Engineer: The surface to cover is a stretch of loops and short helices on a YkgJ family cysteine cluster protein, where aromatic side chains lie near charged ones. The binder is an 80-residue minibinder.

Target: MGQTPWYRDGLRFECTGCGDCCSGAPGYVWVDEAEIVALANEMQMTPEDFEQKFVRREGDGKSLTEYPDGDCIFLDPQSRKCTVYNARPTQCRTWPFWDSNLKRKKDWNETCRVCPGSGTGQLYSFEEIEIRRKSRSV

Starting binder: SPEDDVVDLLLEFFYANGVNHINMRQLVFIRRFAKAAVKLGKSAKEAKEIVKETQKEMKEAGEVSPRALREKLRELEAQQ

Backbone model:
């Protein structure tokens, strides 16, 4: 018999606009072709021009590029808000409900230390969390 | 699990060494580092020593940069 996930009763989250999920040391915001198209439309560009300007290849995948300090290219340095919020890639839309954040309650507690909105706000049901966790393995 | 043991020990190490706040990117790095170390058969203590020595080299070089740790991770991933 399988084990019931420790978060079966749901978890709380609210985006506070702090920018932590878009900032930090250089990393990856993985994007697929559909996400590139959506972002290009948001920026009123062709997908080809968007990809040339804002996307870099890394191994077998494609990632949004970053400022030299590691912040996402779309994190406004003054407001600390995402300039393409409505077209955010799946990785960004599913934070904090990544598989890696939900493996153990201890991992979730670390997420709450990183992201001040995690653990507060709206209650996401187990089903809502699972939809997000399964959207992309992070 | 072995990966969980590495993650837990690295978090303990960073907090014990004056890190006030681990951001989301560092947490992702620590988890990726733990996976690479376990795949090579390293214990949590061995993984911690690798990070400790890499940071010592960074400090002696006078650089405040995450590059050395990322390069070490790439080296570990290449060894499998």
């Amino acid at each position: 018999m399988g084990q019931t996930p420790w978060y079966r009763d749901g978890l709380r989250f609210e985006c506070t606009g702090c920018g932590d999920c878009c900032s930090g040391a250089p990393g990856y915001v993985w994007v697929d072709e559909a996400e590139i198209v959506a972002l290009a439309n948001e920026m009123q560009m062709t997908p080809e021009d968007f990809e040339q300007k804002f996307v870099r290849r890394e191994g077998d995948g494609k990632s949004l590029t970053e400022y030299p300090d590691g912040d996402c290219i779309f994190l406004d340095p003054q407001s600390r808000k995402c300039t393409v919020y409505n077209a955010r890639p799946t990785q960004c839309r599913t934070w904090p409900f990544w598989d890696s954040n939900l493996k153990r309650k201890k991992d979730w507690n670390e997420t709450c230390r990183v992201c001040p909105g995690s653990g507060t706000g709206q209650l996401y049901s187990f089903e809502e969390i699972e939809i997000r966790r399964k959207s992309r393995s992070v | 699990s072995p990966e969980d043991d590495v993650v837990d020990l690295l978090l303990e190490f960073f907090y014990a060494n004056g890190v006030n706040h681990i951001n989301m990117r560092q947490l992702v790095f620590i988890r990726r580092f733990a996976k690479a170390a376990v795949k090579l058969g390293k214990s949590a203590k061995e993984a911690k020593e690798i990070v400790k020595e890499t940071q010592k080299e960074m400090k002696e070089a006078g650089e405040v940069s995450p590059r050395a740790l990322r390069e070490k991770l790439r080296e570990l991933e290449a060894q499998q």

How do they meet?

Analyst: Binder helix 2 lies against target W95 and W98, helix 1 pairs acids with target K103, R104 and K106, and helix 4 touches target A25 and P26. All structures and effects on binding here are computed, reflecting a prediction model's view of the interface rather than measurement.

Engineer: What do D4->E and D8->E do in helix 1?

Analyst: They are predicted to be neutral. Both acids lengthen: position 4 switches its salt bridge from target K103 to R104, while position 8 keeps only its bridge to K106. The start remains the working design.

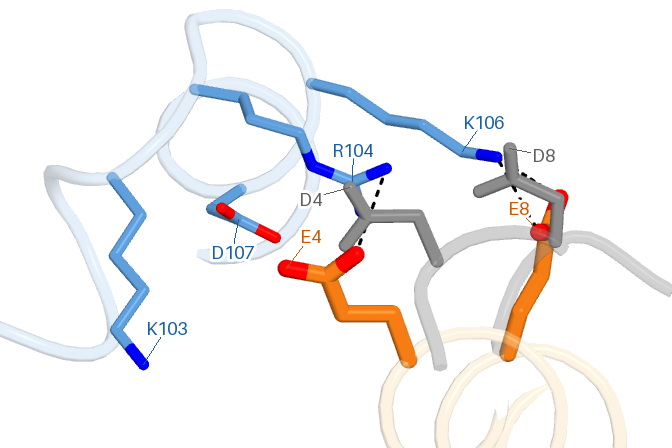
D4->E and D8->E near target K103, R104 and K106, with old side chains gray, new ones orange and target residues blue. Here and below, any dashes link polar atoms that lie close in one sampled model; a bond that most other predictions lack is treated as absent in the text.

Engineer: And R25->F in helix 2 with R70->M in helix 4?

Analyst: This mutant scores about level. The phenylalanine reaches beyond target G27 to C22, V29 and C72, without evident benefit. Methionine rests on target P26 as arginine does.

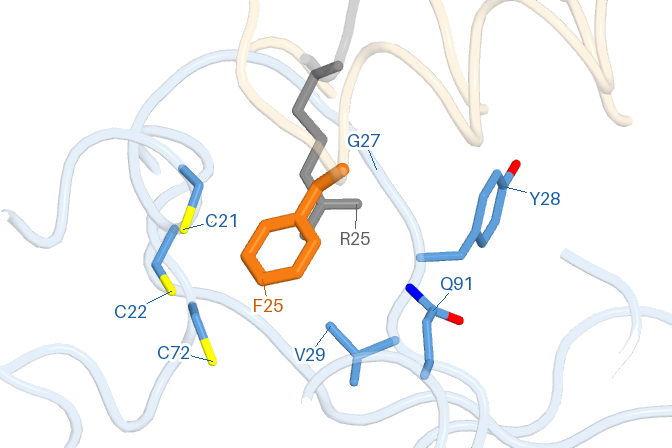
R25->F among target C22, G27, V29 and C72.

Engineer: What about D8->E with M24->Y in helix 2?

Analyst: The pair is predicted to be deleterious, and the binder cannot be placed reliably. Binder M24 normally nestles against target C21, W95 and W98. Since D8->E is tolerated in another pairing, the likelier problem is a rigid, polar-tipped ring replacing flexible methionine.

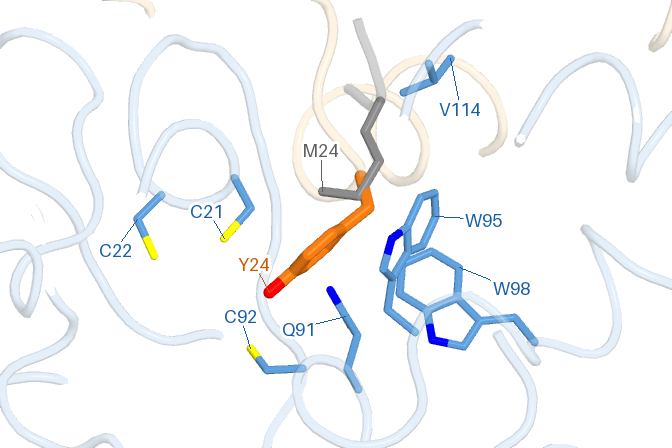
M24->Y beside target C21, W95 and W98.

Engineer: Take D4->V with N23->E, in the loop before helix 2.

Analyst: Expected affinity hardly changes. Valine gives up the salt bridge to target K103, suggesting that it is dispensable. Position 23 goes from grazing the target to lying against its S23.

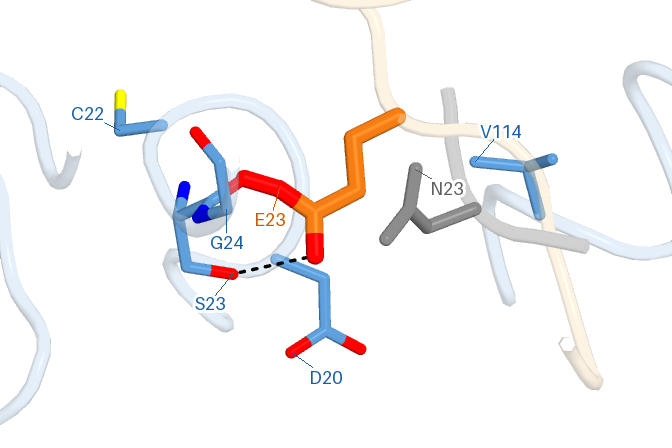
N23->E near target D20, S23 and G24.

Engineer: How do V6->L and Y15->R fare in helix 1?

Analyst: They are computed to be neutral. Position 6 makes no lasting contact either way. Arginine replaces a hydrogen bond to target E110 with a salt bridge, but nearby target R113 may offset that attraction.

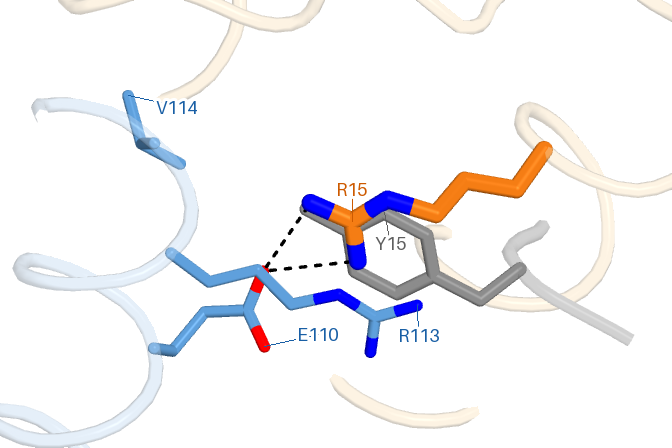
Y15->R by target E110 and R113, with the old binder overlaid on the new pose.

Engineer: And N23->M with R31->P in helix 2?

Analyst: That mutant is predicted to bind worse, with no trustworthy bound structure. Binder R31 normally hydrogen-bonds to target S100 and N101. Proline cannot do the same and tends to disrupt helices, so it is the main suspect, though neither mutation is isolated.

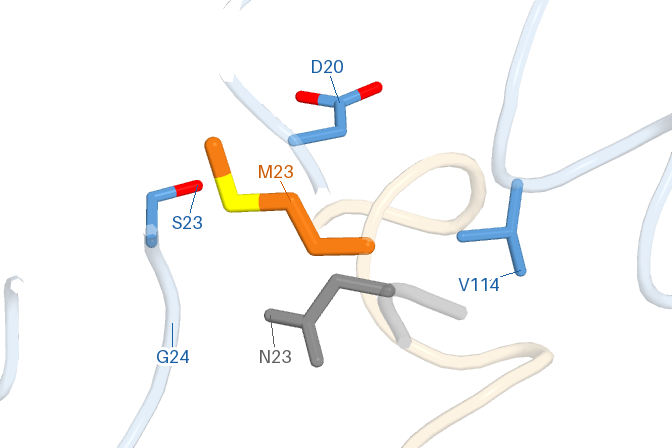
N23->M near target D20, S23 and G24, with the mutant overlaid on the earlier pose.

Engineer: What of N23->D with R25->P?

Analyst: The predicted effect is neutral. Aspartate adds hydrogen bonds to target S23 and the G24 backbone, but approaches the like-charged D20. Proline keeps contact with target G27 and adds V29, perhaps tolerated because it sits near the start of its helix.

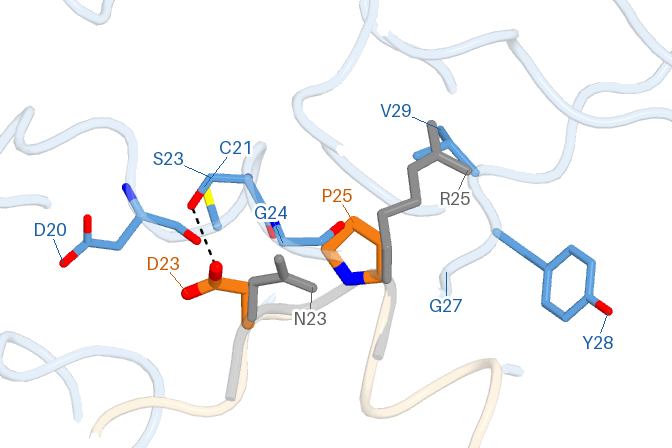
R25->P and N23->D by target D20, S23 and G27, with the old binder overlaid on the new pose.

Engineer: Suppose D4->A accompanies P66->A in helix 4.

Analyst: Little change in affinity is expected. Position 4 again loses its bridge to target K103, while alanine at 66 still touches target A25.

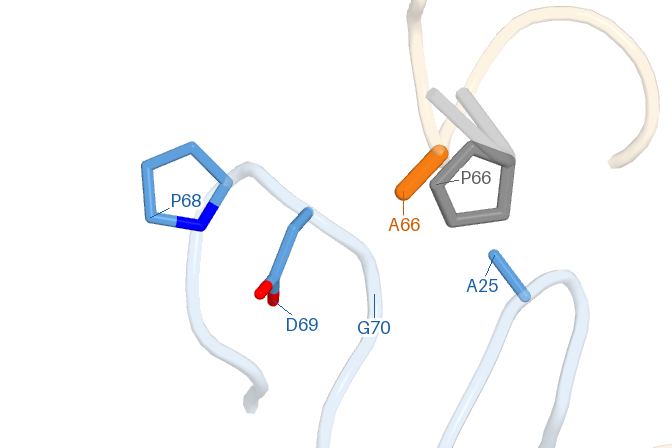
P66->A near target A25 and P68, with the old binder overlaid on the new pose.

Engineer: And I22->V in the loop with V28->I in helix 2?

Analyst: They score alongside the working design, still the starting sequence. Position 22 only brushes target V114. Isoleucine extends from target W98 to Y28, Q91 and V138, so wider contact need not improve a prediction.

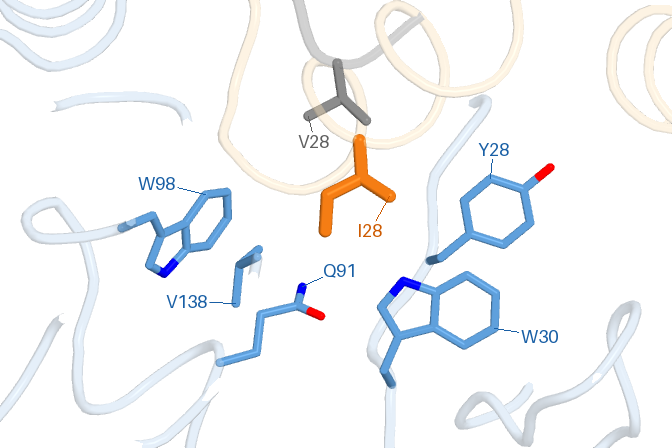
V28->I among target Y28, Q91, W98 and V138.

Engineer: How about E3->W in helix 1 with R32->E in helix 2?

Analyst: This is predicted to be beneficial and becomes the working design. Position 3 has no stable target contact, whereas glutamate at 32 keeps target Y28 and adds W30. Binder H21, N23 and R25 also gain hydrogen bonds to the target backbone. Its location makes R32->E the more plausible contributor, but that is inference.

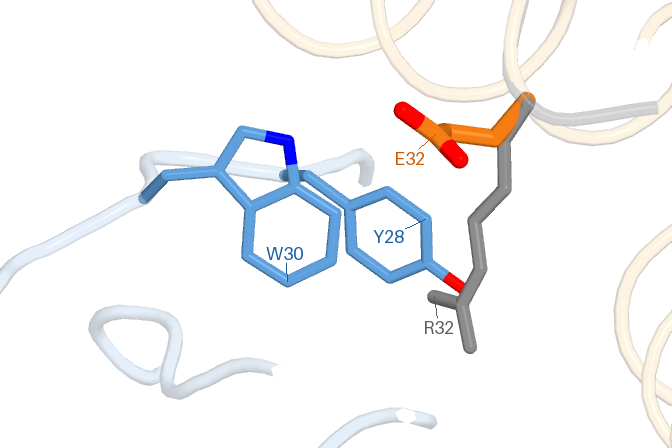
R32->E against target Y28 and W30, with the old binder overlaid on the new pose.

Engineer: From there, what do L27->K and E32->L do in helix 2?

Analyst: They are expected to reduce affinity. Lysine keeps target W95 but loses V114, and placing a charge on that hydrophobic patch may be costly. Leucine at 32 retains both aromatic partners, so the contacts say little about its share.

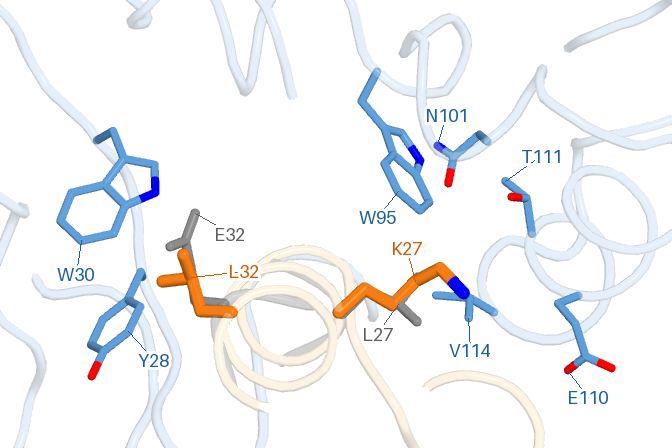
L27->K and E32->L near target Y28, W30, W95 and V114.

Engineer: And V28->S with R31->H?

Analyst: The combination is computed to be unfavorable. Serine hydrogen-bonds to target W30 and Q91 but leaves W98. Histidine abandons target S100 and N101 for R136 and V138. The new polar contacts apparently fail to repay those losses.

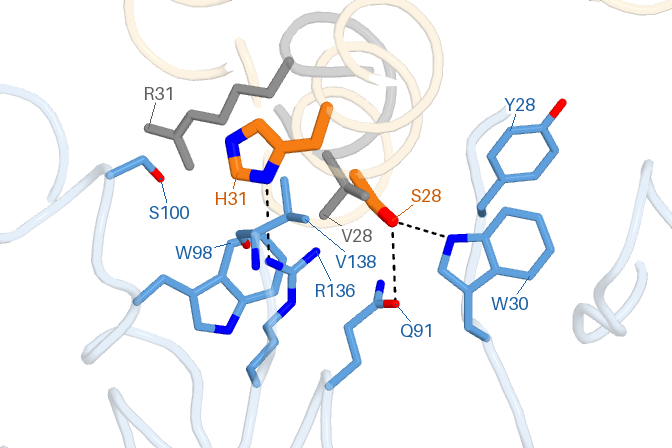
V28->S and R31->H among target W30, Q91, W98, S100 and R136.

Engineer: What about W3->E with F29->L in helix 2?

Analyst: This mutant scores above the working design and replaces it. Position 3 returns to glutamate, still without a steady partner. Leucine lies on target Y28 as phenylalanine does, while binder R25 gains target C22, and binder P66 and R67 reach target A25 and P68. The smaller side chain may let its neighbors settle closer.

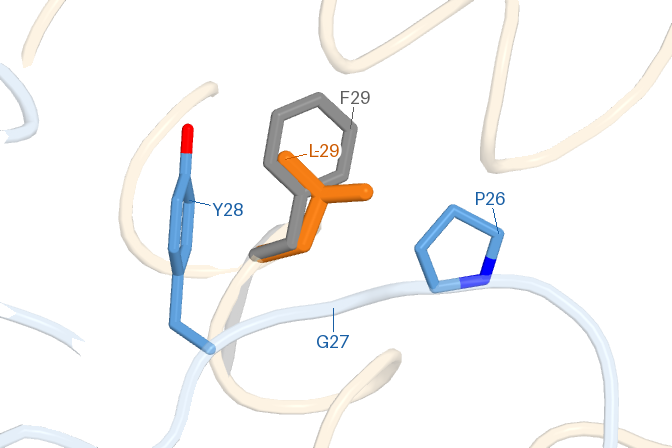
F29->L beside target P26, G27 and Y28.

Engineer: Consider Y15->W with R70->W.

Analyst: Predicted binding is worse. Tryptophan at 15 keeps a hydrogen bond to target E110 but loses one to R113. Binder R70 by now forms a salt bridge with target E66, which disappears, as does the bridge from binder R74 to target E58. Losing those charge pairs may explain the result.

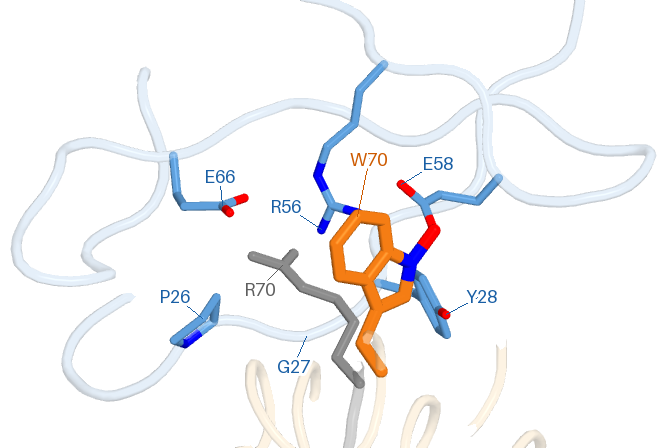
R70->W near target Y28, E58 and E66.

Engineer: And R25->W with R31->L?

Analyst: They are predicted to be deleterious. Tryptophan spreads onto target L64, T65 and E66 but forfeits arginine's hydrogen bonds to the backbone of target C22 and G70. Leucine cannot hydrogen-bond to target S100 and N101. Either loss could matter.

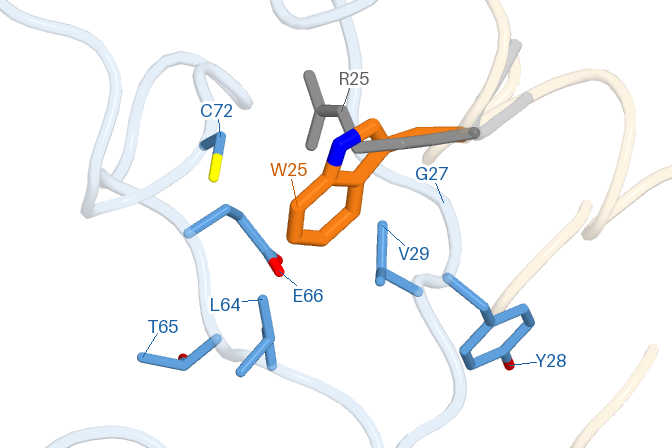
R25->W among target Y28, V29, L64, E66 and C72.

Engineer: How does Y15->G with L29->I compare?

Analyst: It scores below the working design. Glycine removes the contacts with target E110 and R113 and may loosen helix 1. Isoleucine, branched close to the backbone, adds target G27, while binder R25 stops leaning on target Y28. The two effects cannot be separated.

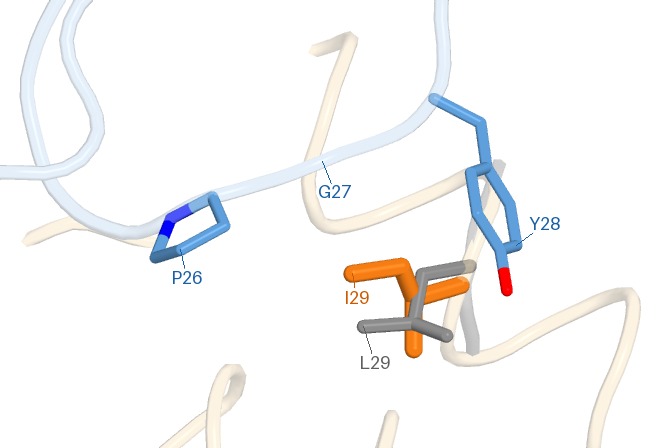
L29->I beside target P26, G27 and Y28.

Engineer: And Y15->D with E77->R in helix 4?

Analyst: These are expected to enhance affinity, and both are kept. Aspartate also gives up target E110 and R113, so those lost contacts alone are unlikely to explain the glycine mutant. Arginine settles against target G59, which glutamate only skims, and binder N23 and R25 gain hydrogen bonds to the target backbone. Which mutation drives the gain is unclear.

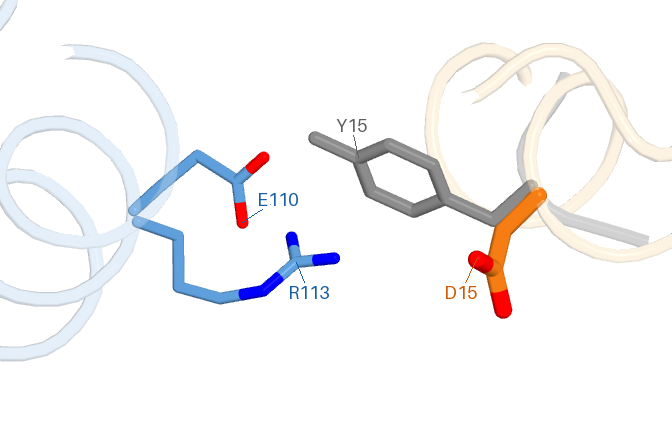
Y15->D near target E110 and R113.

Engineer: Which design ranks highest overall?

Analyst: That one, carrying Y15->D, F29->L, R32->E and E77->R. It is predicted to bind far better than the start, with a confidently modelled interface.

Its sequence: SPEDDVVDLLLEFFDANGVNHINMRQLVLIREFAKAAVKLGKSAKEAKEIVKETQKEMKEAGEVSPRALREKLRELRAQQ

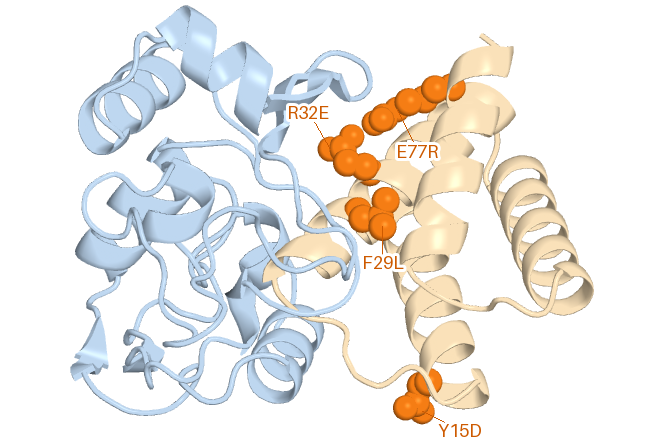
The final complex, with the target pale blue, the binder pale orange and side chains that differ from the start as orange spheres.

Engineer: So what does this target want from a binder?

Analyst: The predictions favor a helix 2 with aliphatic side chains at M24, L27, V28 and L29, covering target Y28, W30, W95 and W98, with E32 alongside. They favor R31 for hydrogen bonds to target S100 and N101: every mutant replacing it scores lower, though each carries a second mutation. Binder N23 and R25 bond to the target's backbone, yet tolerate some substitutions in the starting design.

On the flanks, binder D8 pairs with target R104 and K106, and binder R70 and R74 with target E66 and E58. Binder position 4 is permissive, and position 15 need not touch the target. With the caution that all mutations come in pairs, the predictions argue against a bulky ring at 24, a charge at 27, a small polar residue at 28, tryptophan at 70, and helix breakers at 15 or 31.